Researcher: The target is an ethanolamine utilization protein from Paraburkholderia phytofirmans: MTPFATDPLFDEISFTVVLGDGRRLKIPLRCFPRLAAATPGQRDGFRISASGAGLHWDALDEDISVAGLLRGQMDENVR

The starting binder is a nanobody, numbered sequentially along its chain: QVQLVESGGGSVQAGGSLRLSCAASGSVSSLNIMAWFRQAPGKGREGVAVIGSSTNYADAVKGRFTISQDNAKNTLYLQMNSLKPEDTAMYYCAADEEIIIDNGFNLSGIWEYWGQGTQVTVSS

The predicted pose of the binder on its target:
């Protein structure tokens, strides 16, 4: 299981993370509406799980996994 | 660091075909995803086709357009068949070094590299 290697970095329309294997992910904020609607302070209120494979915004009830992000990109045929 | 140059545009009658090319140069080994976008006069830039780990098309072009890539020559193609007047637009090649989750298809601002565009005009 590949962990998140960096904290998420946000801009106006996306956030970026780097994985432990070196892959760089750019994630549209529209994929996560509660993060898209959040303030910069709320976006900074994350924690990374002990395994490193999850990003959690407890105040927003938002949970993101490395596997979930990669599965969404790999599942293009259903979209 | 990456330069994209489109070619193959032109004028064609409705029902015709064109094949667009996009040559990538520079740090091309770092690219993870490429796409074609288009922009008609007075309209926003819209996604046409994306190729990365998988392939996606705009509904308006499905079954008529095919995106493909020649990895040996770092060239992206768009085969456009059964062209319609509403396909008239400036066509742009786009690329990015990062893996764009959900392919960035409807979000042109997320893409880092752009070509200058090639004009496609479809007359009725």
């Amino acid at each position: 299981m590949t962990p998140f290697a960096t904290d998420p970095l946000f801009d106006e329309i996306s956030f970026t993370v780097v994985l432990g294997d070196g892959r760089r992910l750019k994630i549209p904020l529209r994929c996560f509406p509660r993060l898209a609607a959040a303030t910069p302070g709320q976006r900074d209120g994350f924690r990374i799980s002990a395994s490193g494979a999850g990003l959690h915004w407890d105040a927003l009830d938002e949970d993101i996994s490395v596997a979930g992000l990669l599965r969404g990109q790999m599942d293009e045929n259903v979209r | 660091q990456v330069q994209l140059v489109e070619s193959g545009g032109g004028s064609v009658q409705a029902g015709g075909s064109l094949r667009l090319s996009c040559a990538a140069s520079g740090s091309v080994s770092s690219l993870n995803i490429m796409a074609w976008f288009r922009q008609a006069p007075g309209k926003g830039r819209e996604g046409v086709a994306v190729i990365g780990s998988s392939t996606n098309y705009a509904d308006a072009v499905k079954g008529r357009f095919t995106i493909s890539q020649d990895n040996a020559k770092n060239t992206l193609y768009l085969q456009m068949n059964s062209l319609k007047p509403e396909d008239t637009a400036m066509y742009y090649c786009a690329a990015d070094e990062e893996i764009i989750i959900d392919n960035g298809f409807n979000l042109s601002g997320i893409w880092e590299y752009w070509g200058q565009g090639t004009q496609v005009t479809v007359s009725s």

Where does it sit?

Modeller: Every structure and binding effect here is computed, not measured. The binder's CDR3 lies along the target strand R23 to P28. Binder I99 and I101 pair backbones with that strand and pack on target L25, while binder D96 and E98 form salt bridges to target K26.

Researcher: What does T55N/I100H/L107V do? In CDR3, I100 packs on target K26 and L107 grazes target I13 and P28. T55, in CDR2, has no steady contact.

Modeller: Predicted binding is greatly reduced, with no reliable pose. Polar histidine may suit the hydrocarbon stem of target K26 poorly, but the mutations cannot be separated.

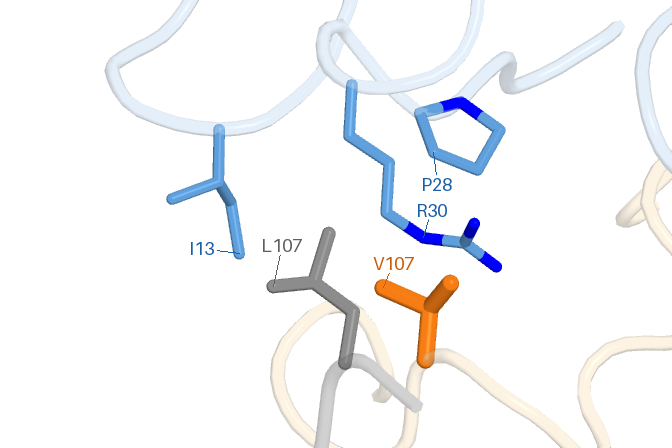
L107V near target I13, P28 and R30, with the old side chain gray, the new one orange and target residues blue. Each close-up shows one of several predicted models, with close polar atoms joined by dashes; some don't hold up in repeat predictions, and the text doesn't count them.

Researcher: And T55S/N56S/I99S? T55 is free, its neighbour N56 brushes target E76, and I99 lies against target R23, L25 and Q73.

Modeller: This is predicted to destabilize the complex severely, and no placement is convincing. Serine could keep the backbone pairing, but probably cannot replace isoleucine's nonpolar packing.

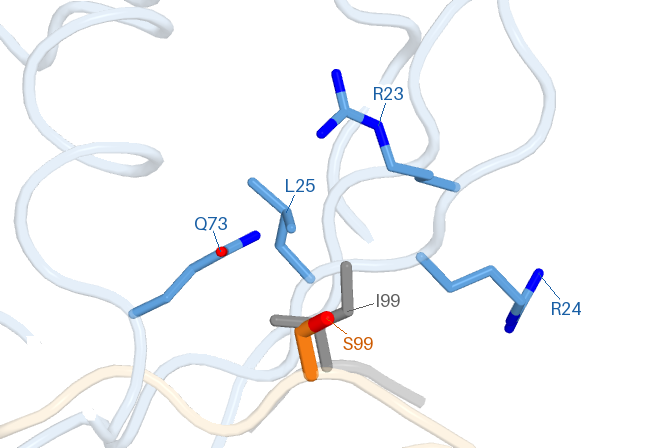
I99S beside target R23, R24, L25 and Q73.

Researcher: What about S54G/G104P/L107T? S54 in CDR2 skims target Q73, G104 in CDR3 has no lasting contact, and L107 grazes target I13 and P28.

Modeller: Predicted binding falls sharply, leaving the pose uncertain. Such light contacts don't explain it, though proline may restrict a bend that glycine allows.

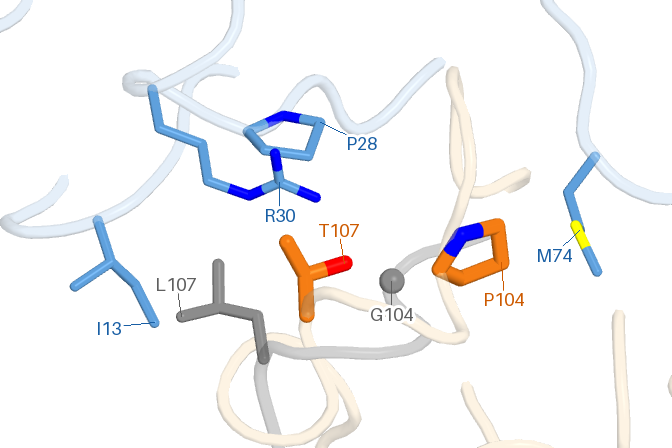
L107T and G104P with target I13, P28, R30 and M74.

Researcher: How does I100L/L107S/I110Y fare? Besides I100 and L107, it changes I110, which rests on target S14, K26 and P28.

Modeller: The mutant is predicted to be far less stable as a complex and has no dependable pose. Tyrosine may be too bulky for that spot, though either other mutation could contribute.

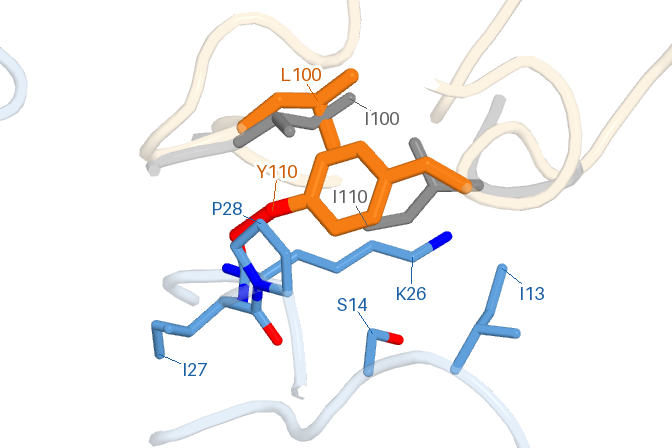
I110Y and I100L with target S14, K26 and P28.

Researcher: Consider S53G/E98K/I110L. S53 hydrogen-bonds to target Q73, E98 makes salt bridges with target R24 and K26, and I110 packs around target P28.

Modeller: Predicted binding is much reduced, with no clear docking position. Lysine would put positive charge beside positive target residues, a plausible cause, and glycine removes the serine hydroxyl.

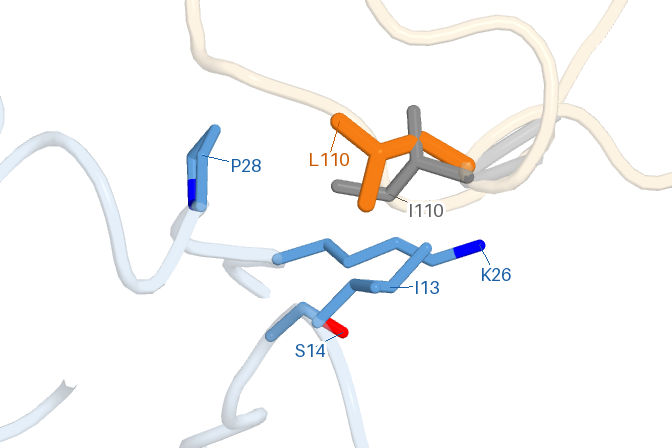
I110L overlaid on the starting pose, near target S14, K26 and P28.

Researcher: And S54Q/T55K/E98Y? S54 skims target Q73, T55 is free, and E98 pairs with target R24 and K26.

Modeller: Predicted binding is improved, making this the current lead. Y98 packs on target T16, R24, L25 and K26 and hydrogen-bonds to R24, while Q54 and K55 just reach target D75. Binder E97 gains a salt bridge to target R24, binder N56 bonds to the target D75 backbone, and binder I100 meets target M74. The ring probably covers the long arginine and lysine stems well, though credit cannot be divided.

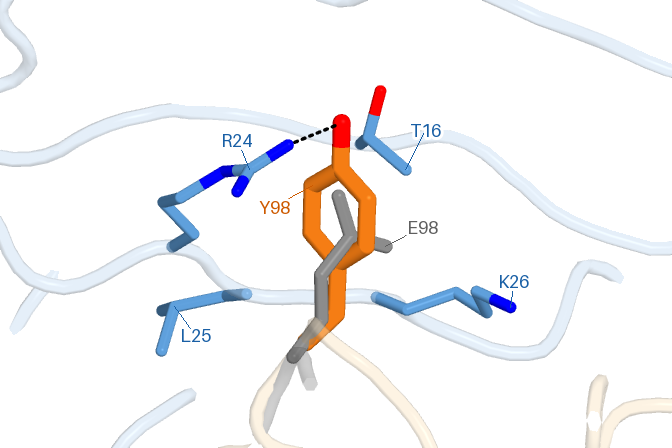
E98Y against target T16, R24, L25 and K26.

Researcher: From that lead, what does Y98I/F105W/I110L do? Y98 covers the target strand, F105 packs on target M74, and I110 on target S14, K26 and P28.

Modeller: It is predicted to destabilize the complex strongly. I98 keeps the packing partners but loses the hydrogen bond, W105 leaves target M74, and L110 trades target S14 for I13. The pose shifts, and binder E97 and N56 lose their bonds. The missing ring and the displaced aromatic at 105 are both suspects.

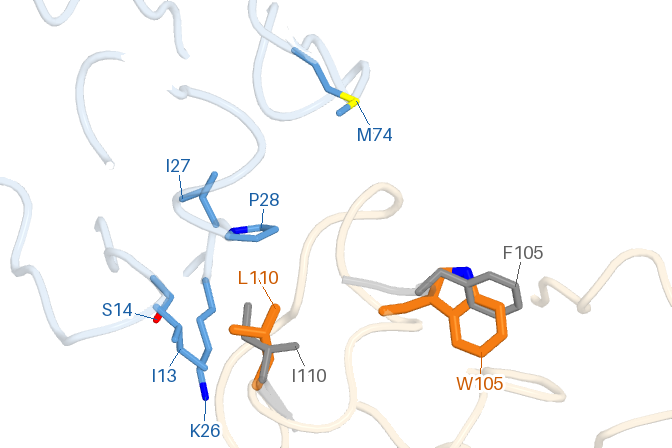
I110L and F105W with target I13, K26, P28 and M74.

Researcher: What about E97V/I99D/G104N? E97 bridges to target R24, I99 packs on target R23, L25 and Q73, and G104 brushes target M74.

Modeller: Predicted binding drops steeply, and no pose is trustworthy. Valine cannot form the salt bridge, and aspartate would likely pay to shed water against target L25.

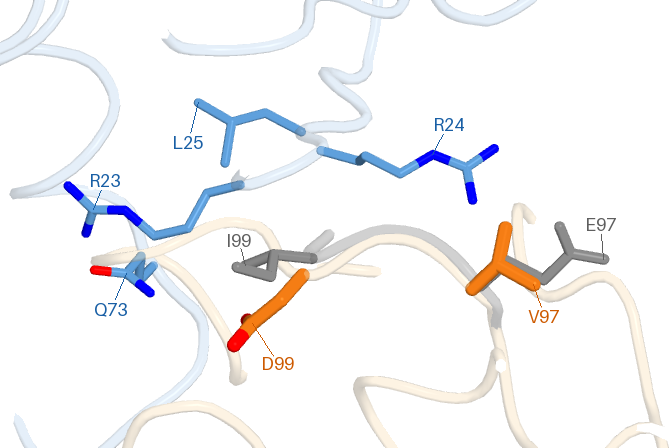
I99D and E97V overlaid on the lead's pose, near target R23, R24 and L25.

Researcher: And Y98A/I101L/N106L? Y98 spans target T16 to K26, I101 nestles among target L25, K26, I27, L69, G72 and Q73, and the N106 backbone bonds to target R30.

Modeller: The complex is predicted to be greatly destabilized. A98 loses target T16 and L25, L101 stops packing on target K26 and G72, and L106 only grazes target R30. Binder D102 also loses its backbone bond to target G72. Thinner packing at several places is the likely reason.

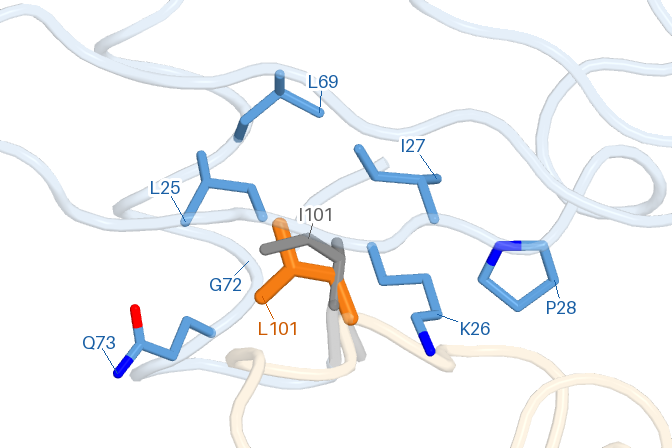
I101L among target L25, I27, L69, G72 and Q73.

Researcher: How about I33L/Y98L/G104L? I33 in CDR1 and G104 both brush target M74, while Y98 lies over target R24 and K26.

Modeller: Predicted binding is far weaker, without a settled pose. Leucine lacks tyrosine's flat face, and a side chain at 104 might crowd the loop.

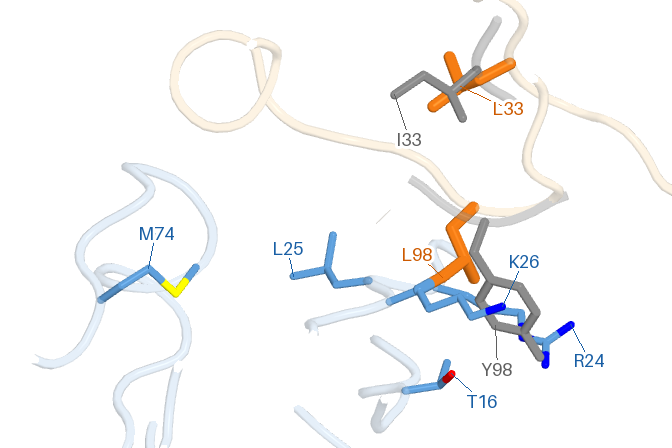
Y98L and I33L with target T16, R24, K26 and M74.

Researcher: What happens with I33N/E97P/G109Y? I33 skims target M74, E97 pairs with target R24, and G109 lightly meets target I13.

Modeller: A large loss of binding is predicted, and the nanobody cannot be placed reliably. Proline removes the charge and may distort CDR3, while tyrosine may not fit where glycine sat.

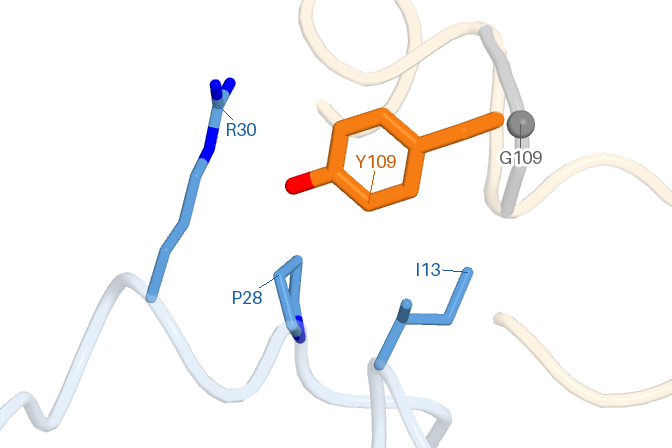
G109Y overlaid on the lead's pose, near target I13, P28 and R30.

Researcher: And I100M/I101Y/D102H? I100 touches target M74, I101 sits among target L25, I27 and L69, and D102 pairs backbones with target G72.

Modeller: These are predicted to destabilize the complex badly, with no credible pose. Tyrosine may overfill the nonpolar hollow at 101, though its neighbours change too.

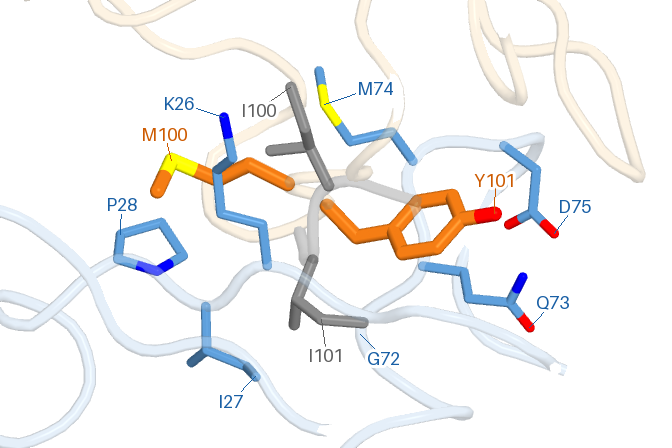
I101Y and I100M overlaid on the lead's pose, near target K26, I27, G72 and M74.

Researcher: What of D102P/I110L/E112D? D102 bonds to target G72, I110 packs on target S14, K26 and P28, and E112 has no steady partner.

Modeller: Predicted binding is essentially unchanged, so the current lead stays. P102 packs on target G72 without the bond, L110 moves toward target I13, and D112 gains a salt bridge to target K26. The pose shifts, costing the bonds of binder E97 and N56. Gains and losses may cancel, and I110L alone probably doesn't account for the earlier drops.

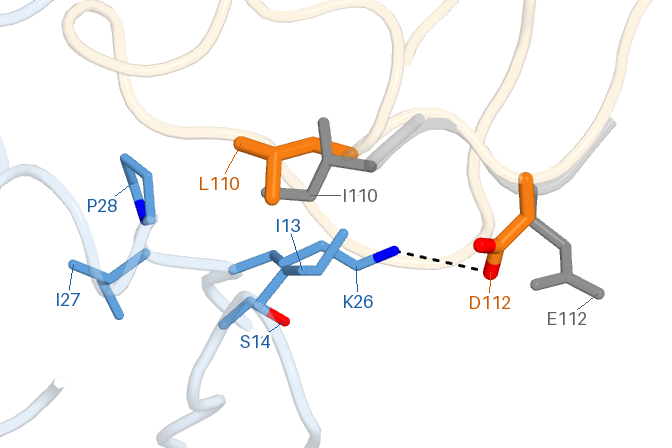
I110L and E112D with target I13, S14, K26 and P28.

Researcher: And K55T/Y98I/I110L? K55 just reaches target D75, Y98 covers target R24 and K26, and I110 rests on target P28.

Modeller: Here predicted binding is heavily reduced and the pose is unresolved. Since L110 can be tolerated and the start had T55, suspicion falls on losing the ring at 98.

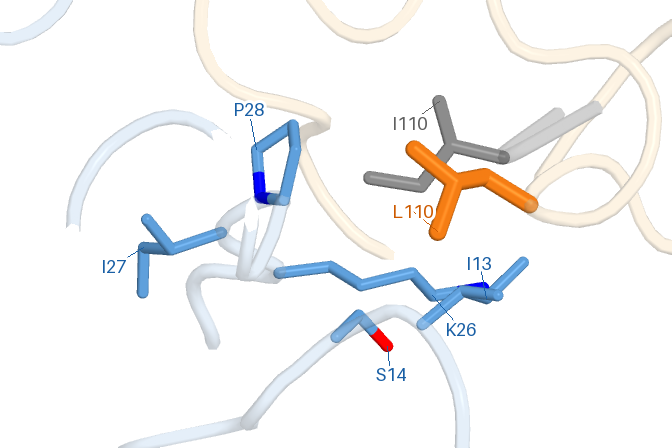
I110L beside target I13, S14, K26 and P28.

Researcher: What about N56Y/I101H/N103W? N56 bonds to the target D75 backbone, I101 packs on target L25, I27 and L69, and the N103 backbone bonds to target R30.

Modeller: The prediction is a much less stable complex, with no reliable arrangement. Histidine probably suits those nonpolar residues poorly, and the other new rings add considerable bulk.

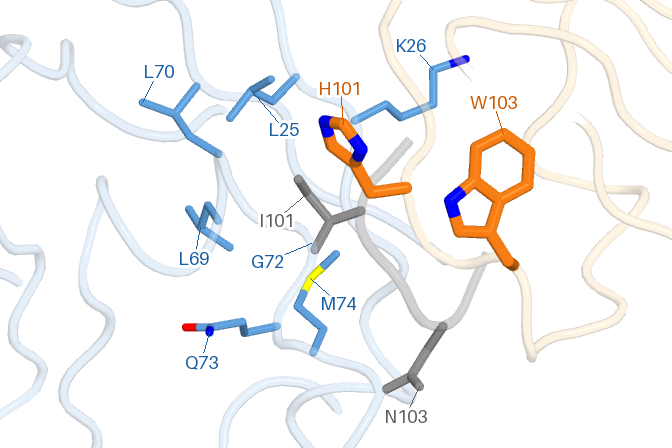
I101H and N103W with target L25, L69, G72 and M74.

Researcher: How does Q54D/Y98W/D102N fare? Q54 grazes target D75 and E76, Y98 packs on target T16, R24, L25 and K26, and D102 bonds to target G72.

Modeller: It is predicted to stabilize the complex and becomes the current lead. W98 extends the packing to target V18, N102 keeps the backbone bond and adds target C31, and D54 brushes target M74. Binder E97 loses its salt bridge and N56 its bond to target D75. Broader packing plausibly outweighs those losses, although no mutation is isolated.

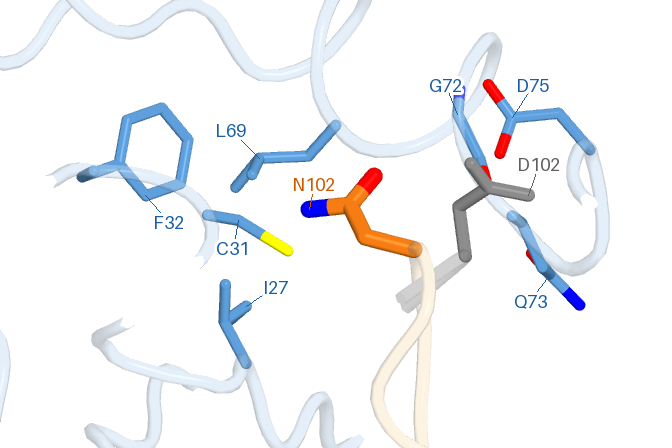
D102N near target C31, F32, L69 and G72.

Researcher: On this lead, what does I99W/I100D/N103W do? I99 packs on target R23 and L25, I100 on target K26, and N103 contacts target R30 and E76.

Modeller: Predicted binding is greatly reduced, and no pose stands out. Aspartate might pair with target K26, but the tryptophans may be too large, and aspartate could weaken the strand shape that isoleucine favors.

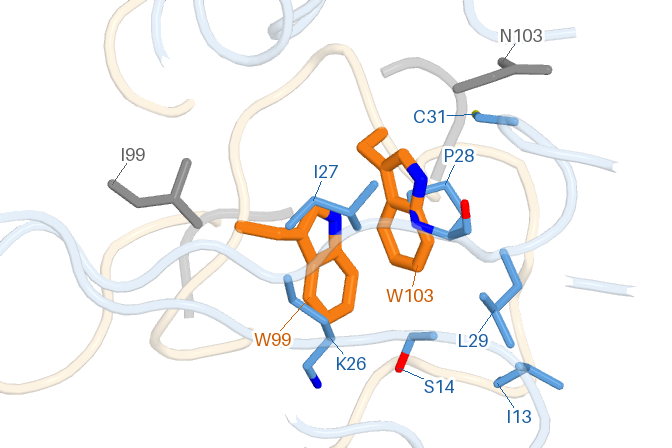
N103W and I99W overlaid on the lead's pose, near target K26, I27, P28 and C31.

Researcher: And I51A/D59L/I101P? In CDR2, I51 has no steady contact and D59 hydrogen-bonds to target N77. I101 packs on target L25, I27, L69 and Q73 and pairs backbones with target K26.

Modeller: This mutant is predicted to destabilize the complex sharply. The pose shifts, A51 and L59 make no lasting contact, and P101 only skims target K26. Proline has no backbone NH to donate, so it probably breaks the strand pairing along with the packing.

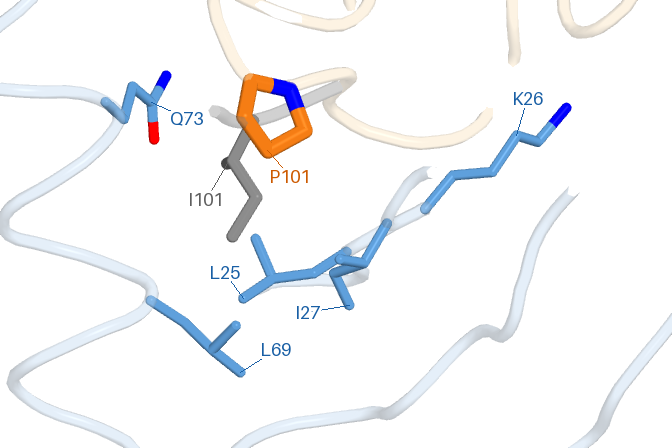
I101P with target L25, K26, I27, L69 and Q73.

Researcher: Which design is best overall?

Modeller: The current lead, S54D/T55K/E98W/D102N relative to the start. Its predicted binding is improved, with moderate confidence in the interface: QVQLVESGGGSVQAGGSLRLSCAASGSVSSLNIMAWFRQAPGKGREGVAVIGSDKNYADAVKGRFTISQDNAKNTLYLQMNSLKPEDTAMYYCAADEWIIINNGFNLSGIWEYWGQGTQVTVSS

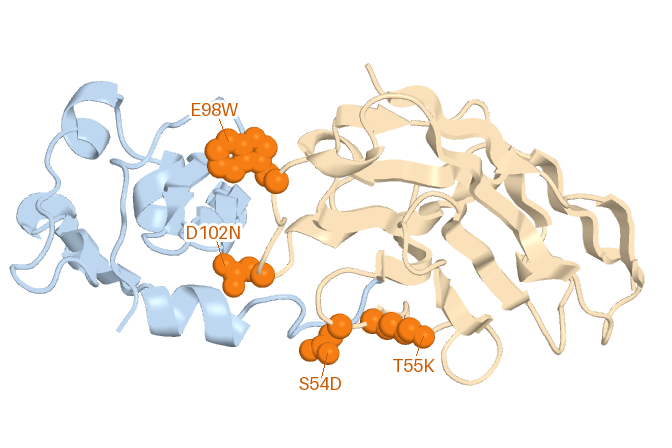
The final complex, target pale blue and binder pale orange, with side chains that differ from the start as orange spheres.

Researcher: What does this target want from a binder?

Modeller: The predictions favor a CDR3 that pairs backbones with target R24 and K26, with isoleucines at binder 99 and 101 covering target L25, I27 and L69. They favor a large aromatic at binder 98, across target T16, V18, R24 and K26. Around target K26, the best design keeps acidic D96 and aliphatic I100 and I110, though leucine at 110 appears tolerable. Binder N102 suits target C31 and G72, while CDR2 adds hydrogen bonds to target M74 and N77.

The predictions disfavor lysine or aliphatic residues at 98, polar or aromatic replacements at 99 and 101, proline at 101, and replacing G104. Because mutations always come in groups, each preference is an inference.